Client: What is the target, and where does the binder sit?

Consultant: It is a NAC domain-containing protein from rice, Oryza sativa subsp. japonica. The site combines a long loop near the N-terminus, the following helix and the loop beyond. All structures here are modelled, so every binding effect is a prediction, not a measurement.

Client: The target sequence is: MECGGALQLPPGFRFHPTDDELVMYYLCRKCGGLPLAAPVIAEVDLYKFNPWDLPERAMGGEKEWYFFSPRDRKYPNGQRPNRAAGTGYWKATGADKPVGSPRAVAIKKALVFYAGKPPKGVKTNWIMHEYRLADVDRSAAARKLSKSSHNALRVSIYFF

My starting 92-residue minibinder, the first baseline, is: QEREERERRFREALEPLRPFLRQMQELYNRKYPDSSSDSEHQPNPKGRRKFQLYPVDESPPQPLEAGVVIFLTADDGDRFVLAIVDEEEEEQ

Backbone model:
């Protein structure tokens, strides 16, 4: 039973991990089945909601909110062209970018939400960065298994 | 010196964070009761686990299996890490 609301950071502080921190301390642990003792990143099925419904489901935030979402079984590499969600869809806005050096640990993708049905959707100010683990392994068995059960998401809104 | 100024800013940031540290500790203790001081069985002195705050550039001890690392950014740009560590008994 959940007794309280989400964690409340005091005024003047925010949860704002870097890309590397988000991947290494949160996404890798989540996908590896390691415990995350404090619930600082909520789990959500992203595609069931419009982005303006997401802030209330996060563990906190003002202009950016963090989630884990189950990985898409049909498009494990994030190649889905239009991703229906709520009453609109997310559309990728550029090339995938590596996270981590010298070898990528994860792949970052930027998307923008459009309200309505493709291809006639109206572009909104909601953006998402999706982080998925890169296919990096050290053995043949690990290489053949996609161990990523979840992606990490940073959802943001920006003004004109 | 730079080190003394950095320590002063850390202490000043710590005060407003103390209620949050208590909240995190209570949540952790509720989820993992064996880490509390409840020793109805034989006793233990077990190492206790607690949340502790560090400046981000002064690495905390290695994270524990059950540890959580929470990255915090203050309005002035200073960054901190909240991590679970074993509490050790002091000799004095």
């Amino acid at each position: 039973m959940e007794c309280g609301g989400a964690l409340q950071l005091p005024p003047g502080f925010r949860f704002h991990p870097t890309d590397d921190e988000l991947v290494m301390y949160y996404l890798c642990r989540k996908c590896g089945g390691l415990p995350l003792a404090a619930p600082v990143i909520a789990e959500v099925d992203l595609y069931k909601f419009n982005p303006w419904d997401l802030p209330e489901r996060a563990m906190g935030g003002e202009k950016e909110w963090y989630f884990f979402s189950p990985r898409d079984r049909k498009y494990p590499n994030g190649q889905r062209p239009n991703r229906a969600a709520g009453t609109g869809y997310w559309k990728a806005t550029g090339a995938d970018k590596p996270v981590g050096s010298p070898r990528a640990v994860a792949i970052k993708k930027a998307l923008v939400f459009y309200a309505g049905k493709p291809p006639k959707g109206v572009k909104t100010n909601w953006i998402m960065h999706e982080y998925r683990l890169a296919d990096v392994d050290r053995s043949a068995a690990a290489r053949k298994l996609s161990k990523s059960s979840h992606n990490a998401l940073r959802v943001s809104i920006y003004f004109f | 010196q730079e080190r003394e100024e950095r320590e002063r800013r850390f202490r000043e940031a710590l005060e407003p964070l103390r209620p949050f540290l208590r909240q995190m500790q209570e949540l952790y203790n509720r989820k993992y009761p064996d880490s509390s001081s409840d020793s109805e069985h034989q006793p233990n002195p077990k190492g206790r686990r607690k949340f502790q705050l560090y400046p981000v550039d002064e690495s905390p001890p290695q994270p524990l299996e059950a540890g959580v690392v929470i990255f915090l950014t203050a309005d002035d740009g200073d960054r901190f890490v909240l991590a679970i560590v074993d509490e050790e008994e002091e000799e004095q």

Does Pro61→Leu + Val68→Pro tend to improve or spoil binding?

Consultant: It is predicted to improve it, so this becomes the baseline. Both edits lie in a binder loop. Leu61 grazes target Tyr25, where proline had no steady contact, and Pro68 rests against target Leu36 and Ala37, as valine did. Proline may stiffen the loop, but neither edit can be credited alone.

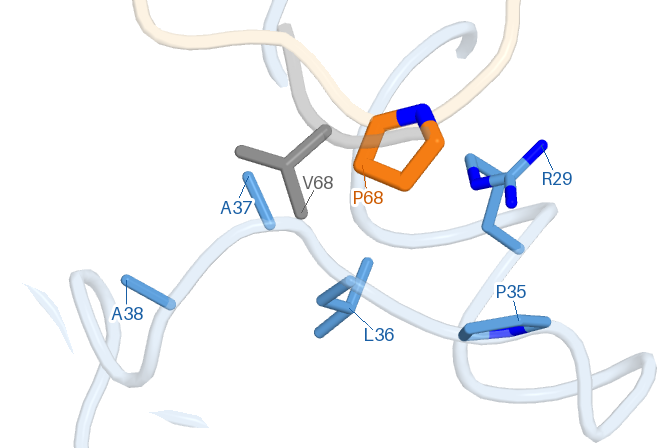
Val68→Pro near target Leu36 and Ala37, with the old side chain gray, the new one orange and target residues blue. Only one of the repeated predictions is pictured each time, with dashes for its possible hydrogen bonds; only those that persist from model to model count as bonds in the text.

Client: How does Leu17→Gln + Phe20→Tyr affect recognition of the target?

Consultant: Predicted recognition suffers badly, and the baseline stands. In the binder's first helix, Leu17 lies against target Pro10 and Phe13, whereas Gln17 meets Gln8. Position 20 shifts from target Leu7, Leu9 and Pro10 to Gly5, Ala6 and Leu7, hydrogen-bonding to the Gly5 backbone. The helix seems to slide, perhaps because polar glutamine suits the hydrophobic patch poorly.

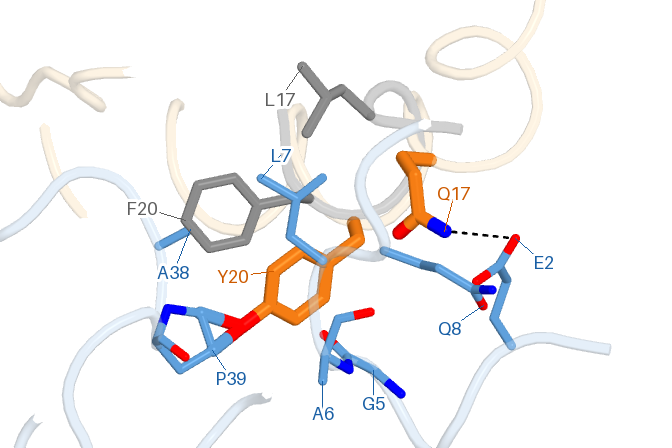
Leu17→Gln + Phe20→Tyr near target Gly5, Ala6, Leu7 and Gln8, with the old binder laid onto the new pose.

Client: Which binds more tightly, the Thr73→Ser candidate or the baseline?

Consultant: Neither; they look equivalent in the models, so the baseline stays. Both residues, in the binder's second strand, pair backbone to backbone with target Arg14 and lean against it, and serine also touches His16. That pairing presumably has no need of threonine's methyl group.

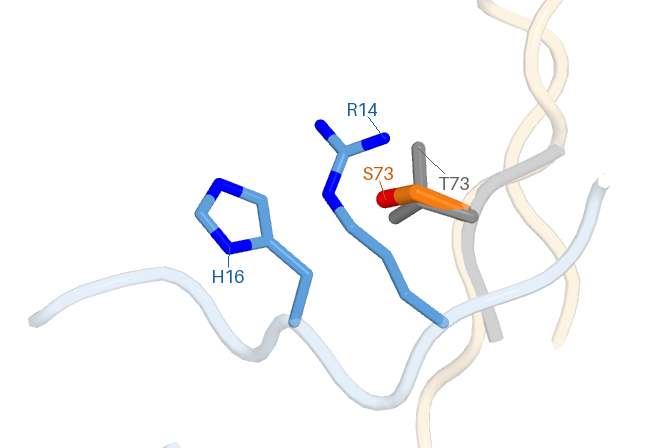
Thr73→Ser beside target Arg14 and His16.

Client: Does Lys31→Arg weaken or strengthen the grip?

Consultant: The predicted grip is essentially unchanged, and the edit is left out. It keeps a positive charge at the end of the binder's first helix, where neither side chain makes steady target contact in this candidate or the baseline.

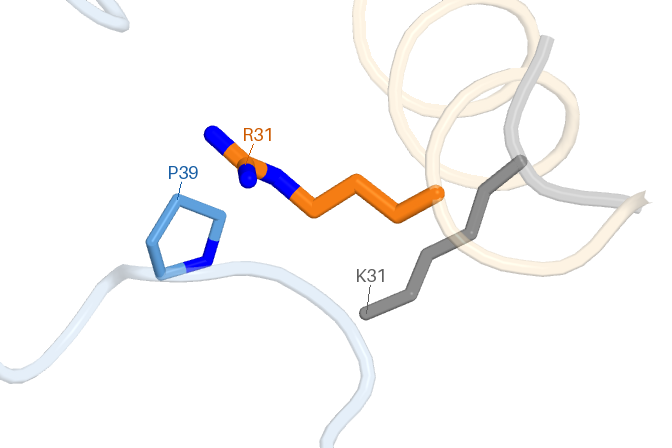
Lys31→Arg near target Pro39.

Client: Does Pro16→Ala leave binding better or worse?

Consultant: Better, by prediction, making this the new baseline. Pro16, in the first helix, only brushes target Pro10 and Phe13. Ala16 settles against Phe13, as does binder Ala13, although binder Phe20 loses Pro10. Alanine restores a backbone NH and favors helices, which probably helps this stretch fit against the aromatic ring.

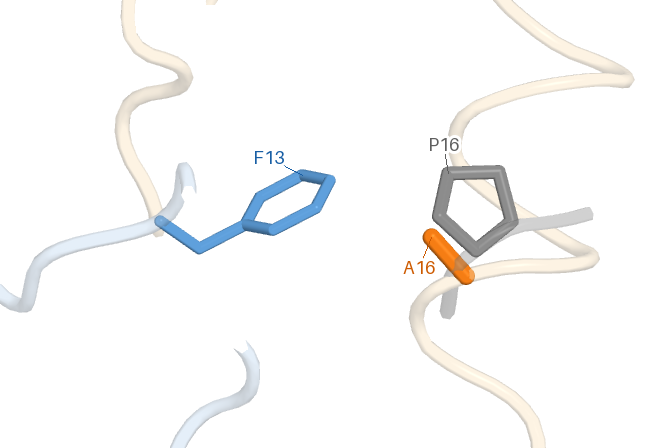
Pro16→Ala beside target Phe13.

Client: Would ordering Leu17→Trp + Pro63→Ile + Phe71→Arg give me a better binder?

Consultant: No, a far worse one is predicted, so keep the baseline. There, Leu17 covers target Pro10 and Phe13, loop residue Pro63 touches target Tyr25, and strand residue Phe71 lies against target Glu21, Tyr25 and Tyr26. The candidate has no reliable bound arrangement, so its contacts cannot be read. Extra bulk at 17 or a charge among the tyrosines could be responsible.

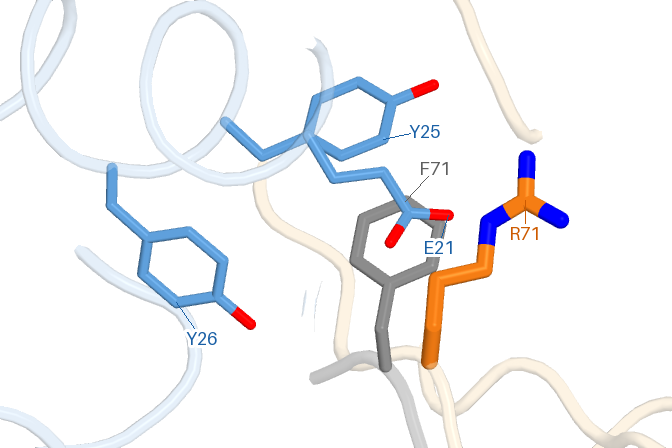
Phe71→Arg with target Glu21, Tyr25 and Tyr26.

Client: Is Phe20→Glu + Phe71→Tyr + Asp75→Glu likely to improve or spoil binding?

Consultant: It is expected to spoil it severely, and the baseline holds. Glu20 touches target Pro10 instead of Leu7 and Leu9, and binder Ala16, Met24 and Phe51 lose contacts too. Tyr71 keeps phenylalanine's partners and adds target Pro17, while loop residue Glu75 preserves the backbone bond to target Gly12. Replacing a ring with a charge beside two leucines is the likeliest culprit, though it is not isolated.

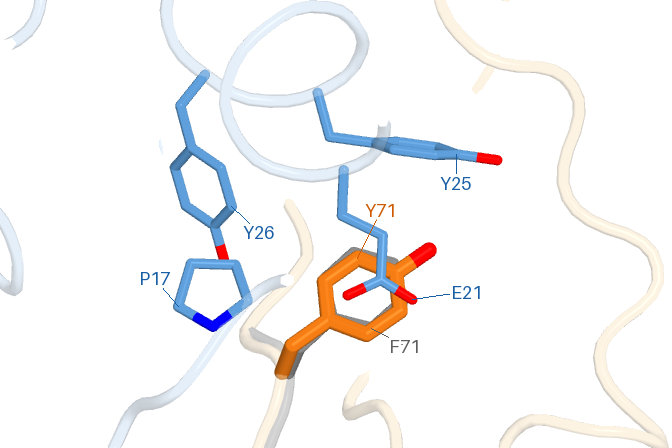
Phe71→Tyr among target Pro17, Glu21, Tyr25 and Tyr26.

Client: What does Phe20→Ala + Pro68→Ser + Arg79→Ile do to recognition?

Consultant: Modelled recognition falls sharply, so nothing carries forward. Ala20 hardly reaches the target leucines. Ser68 gains a hydrogen bond to the backbone of target Ala37 but loses Pro35. In the binder's third strand, Arg79 forms a salt bridge with target Glu21 and bonds to the His16 backbone, and isoleucine can do neither. Hydrophobic cover and charge pairing vanish together, and either could matter.

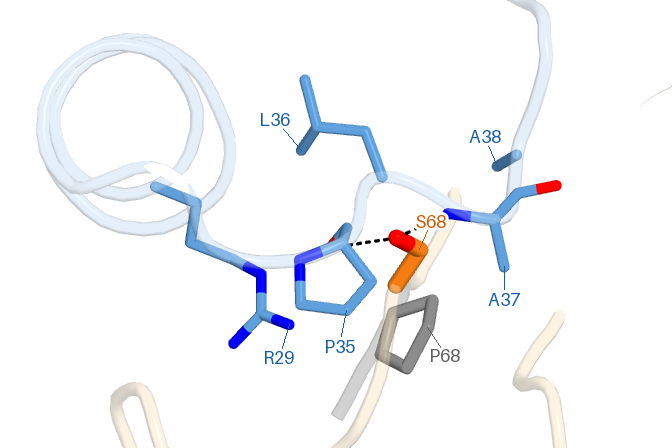
Pro68→Ser near target Pro35, Leu36 and Ala37.

Client: Compare Val69→Leu + Asp75→Leu with the baseline: which binds more tightly?

Consultant: The baseline, according to the prediction, and it stays. Leu69, in the second strand, still touches target Tyr25 and bonds through its backbone to Tyr26. Leu75 keeps the backbone pairing with target Gly12. Elsewhere, binder Tyr32 loses target Pro35, but such similar contacts do not really explain the drop.

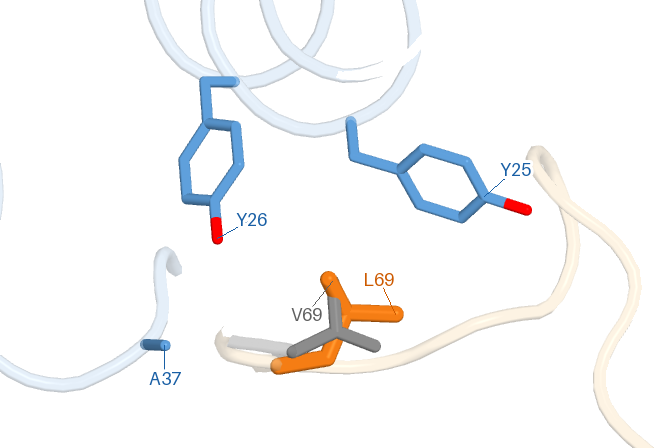
Val69→Leu beside target Tyr25, Tyr26 and Ala37.

Client: Would Leu61→Gln + Val69→Ile + Arg79→Tyr strengthen or weaken the grip?

Consultant: It weakens the predicted grip greatly, so the baseline remains. Gln61 loses leucine's faint touch on target Tyr25, while Ile69 keeps valine's contacts. Tyr79 lies against target Glu21 and hydrogen-bonds to it, but gives up the salt bridge and the bond to target His16. A neutral hydroxyl may be a poor substitute for arginine's charge.

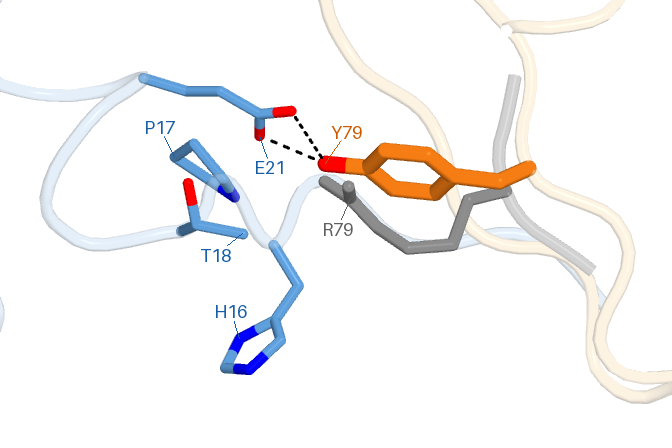
Arg79→Tyr near target His16, Pro17, Thr18 and Glu21.

Client: Is binding better or worse with Ala66→Tyr + Arg79→Tyr?

Consultant: Worse in the models, leaving the baseline in place. Loop residue Ala66 touches target Tyr25 and bonds through its backbone to target Arg29; the bulkier Tyr66 holds neither contact. Tyr79 again trades the salt bridge for a hydrogen bond. All three candidates lacking Arg79 fare worse, suggesting its charge matters, though each carries other edits.

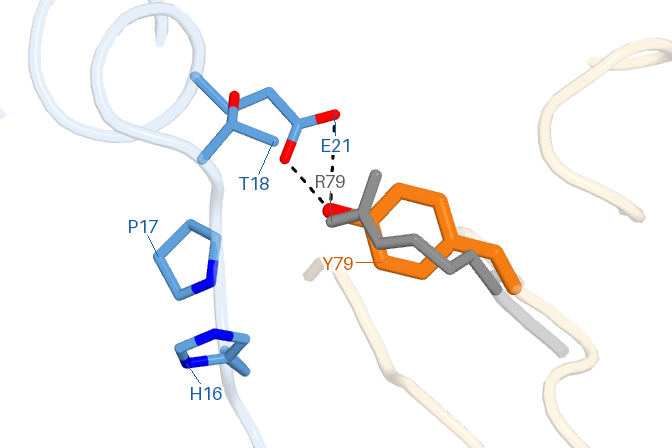
Arg79→Tyr with target Glu21 and His16.

Client: Would I get a better binder by ordering Leu27→Gln + Lys31→Arg + Ile70→His?

Consultant: Yes, a better one is predicted, and it becomes the baseline. In the first helix, Leu27 only skims target Leu7, whereas Gln27 rests on it and bonds to the Gly5 backbone. Arg31 reaches the backbone of target Leu36 and Ala37, which lysine did not. In the second strand, His70 keeps isoleucine's contact with target Val40, exchanges Ala37 for Phe15 and hydrogen-bonds to Tyr26, while binder Val69 loses its bond to that tyrosine.

These side chains plausibly satisfy exposed polar groups on the target. Lys31→Arg alone made no difference earlier, so any contribution from it seems to depend on the accompanying changes.

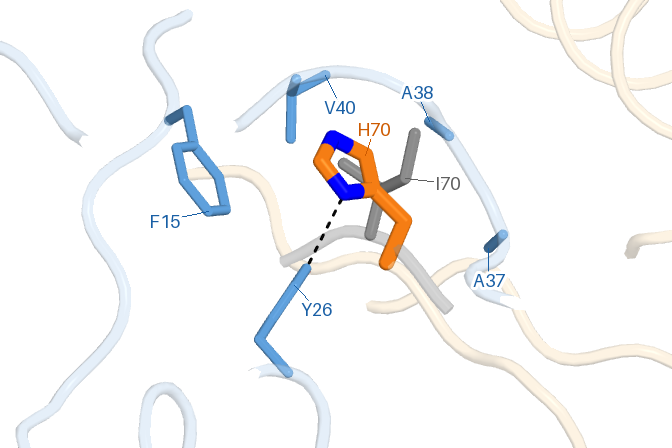
Ile70→His among target Phe15, Tyr26 and Val40.

Client: Does Phe20→Tyr alone tend to improve or spoil binding?

Consultant: It seems to do neither in the prediction, so the baseline keeps Phe20. Tyrosine still covers target Leu7 and Leu9 and adds Gln8, suggesting either ring serves. This points toward Leu17→Gln as the trouble in the earlier pair, although the baseline has since changed.

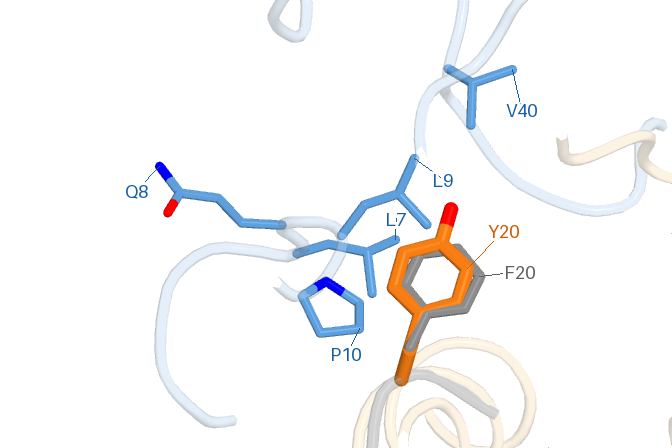
Phe20→Tyr beside target Leu7, Gln8 and Leu9.

Client: What is the effect of Phe20→Tyr + Asn29→Val on recognition?

Consultant: Predicted recognition is essentially the same, and the baseline stays. Tyr20 again adds target Gln8 to the two leucines. Binder position 29, in the first helix, has no steady target contact as asparagine or valine, which probably explains its tolerance.

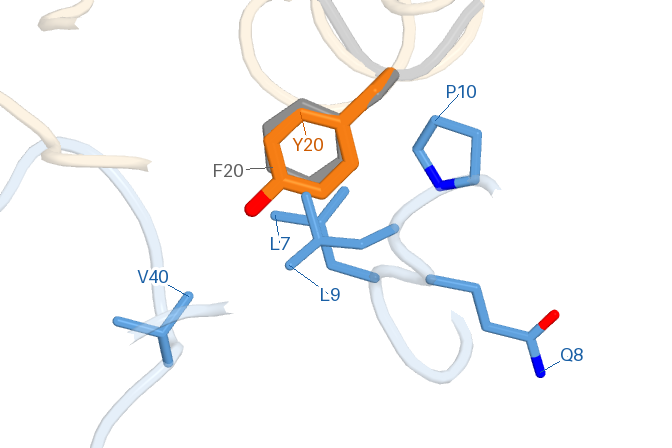
Phe20→Tyr with target Leu7, Gln8, Leu9 and Pro10.

Client: Between Glu65→Arg and the baseline, which binds more tightly?

Consultant: Neither; the models put them level, so the edit is not kept. This binder loop position makes no lasting target contact before or after, so the reversed charge apparently has nothing to act on.

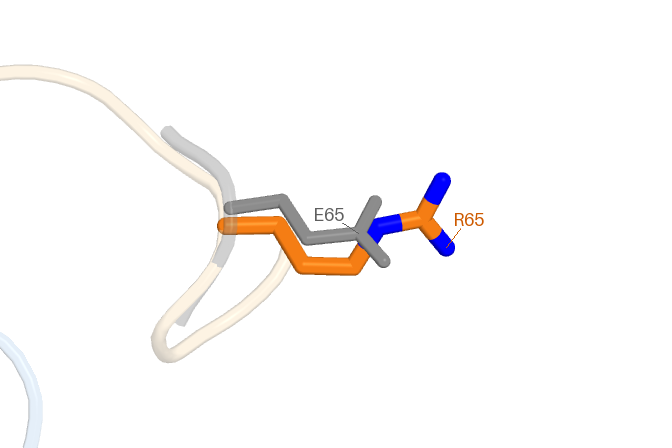
Glu65→Arg, with no target residue close enough to draw.

Client: Does Phe71→Ile weaken or strengthen the grip?

Consultant: It is predicted to weaken it, so Phe71 stays. Isoleucine retains contact with target Glu21 and Tyr25 and the backbone bond to Tyr26, but its side chain no longer lies against Tyr26. A broad, flat ring probably spans the two tyrosines better than a short, branched chain.

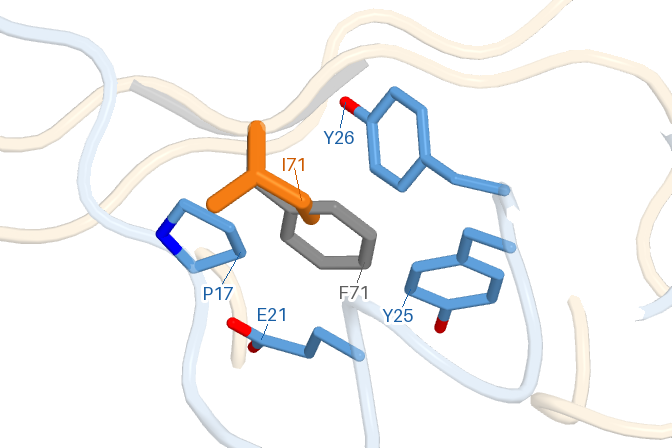
Phe71→Ile near target Glu21, Tyr25 and Tyr26.

Client: Which design is best overall?

Consultant: The one carrying Pro16→Ala + Leu27→Gln + Lys31→Arg + Pro61→Leu + Val68→Pro + Ile70→His. Its predicted binding is far better than the start's, and its interface is modelled with confidence.

Its sequence is: QEREERERRFREALEALRPFLRQMQEQYNRRYPDSSSDSEHQPNPKGRRKFQLYPVDESPLQPLEAGPVHFLTADDGDRFVLAIVDEEEEEQ

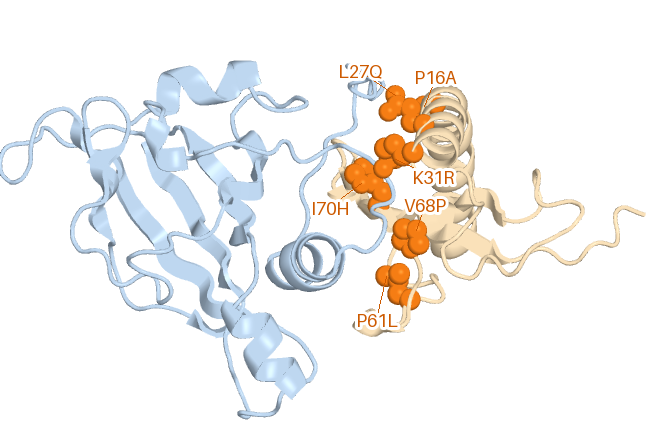
The final complex, with the target pale blue, the binder pale orange and side chains that differ from the start as orange spheres.

Client: What does this target want from a binder?

Consultant: The predictions favor a nonpolar helix face along the target's N-terminal loop: alanine at binder 16 and leucine at 17 against target Phe13, and an aromatic ring at 20 over target Leu7 and Leu9. The binder's second strand and adjoining loop pair their backbone, at 73 and 75, with target Arg14 and Gly12. Binder Phe71 spans target Tyr25 and Tyr26, and binder Arg79 counters target Glu21.

They also favor, as groups, binder Leu61 with Pro68, and the hydrogen-bonding set of Gln27, Arg31 and His70. Binder positions 29 and 65 tolerate the edits tried, as does 73 with serine.

The models argue against proline at binder 16 and isoleucine at 71. Less certainly, because those edits come in combinations, they disfavor polar or bulky residues at 17, tiny or charged ones at 20, a large ring at 66, and losing the positive charge at 79.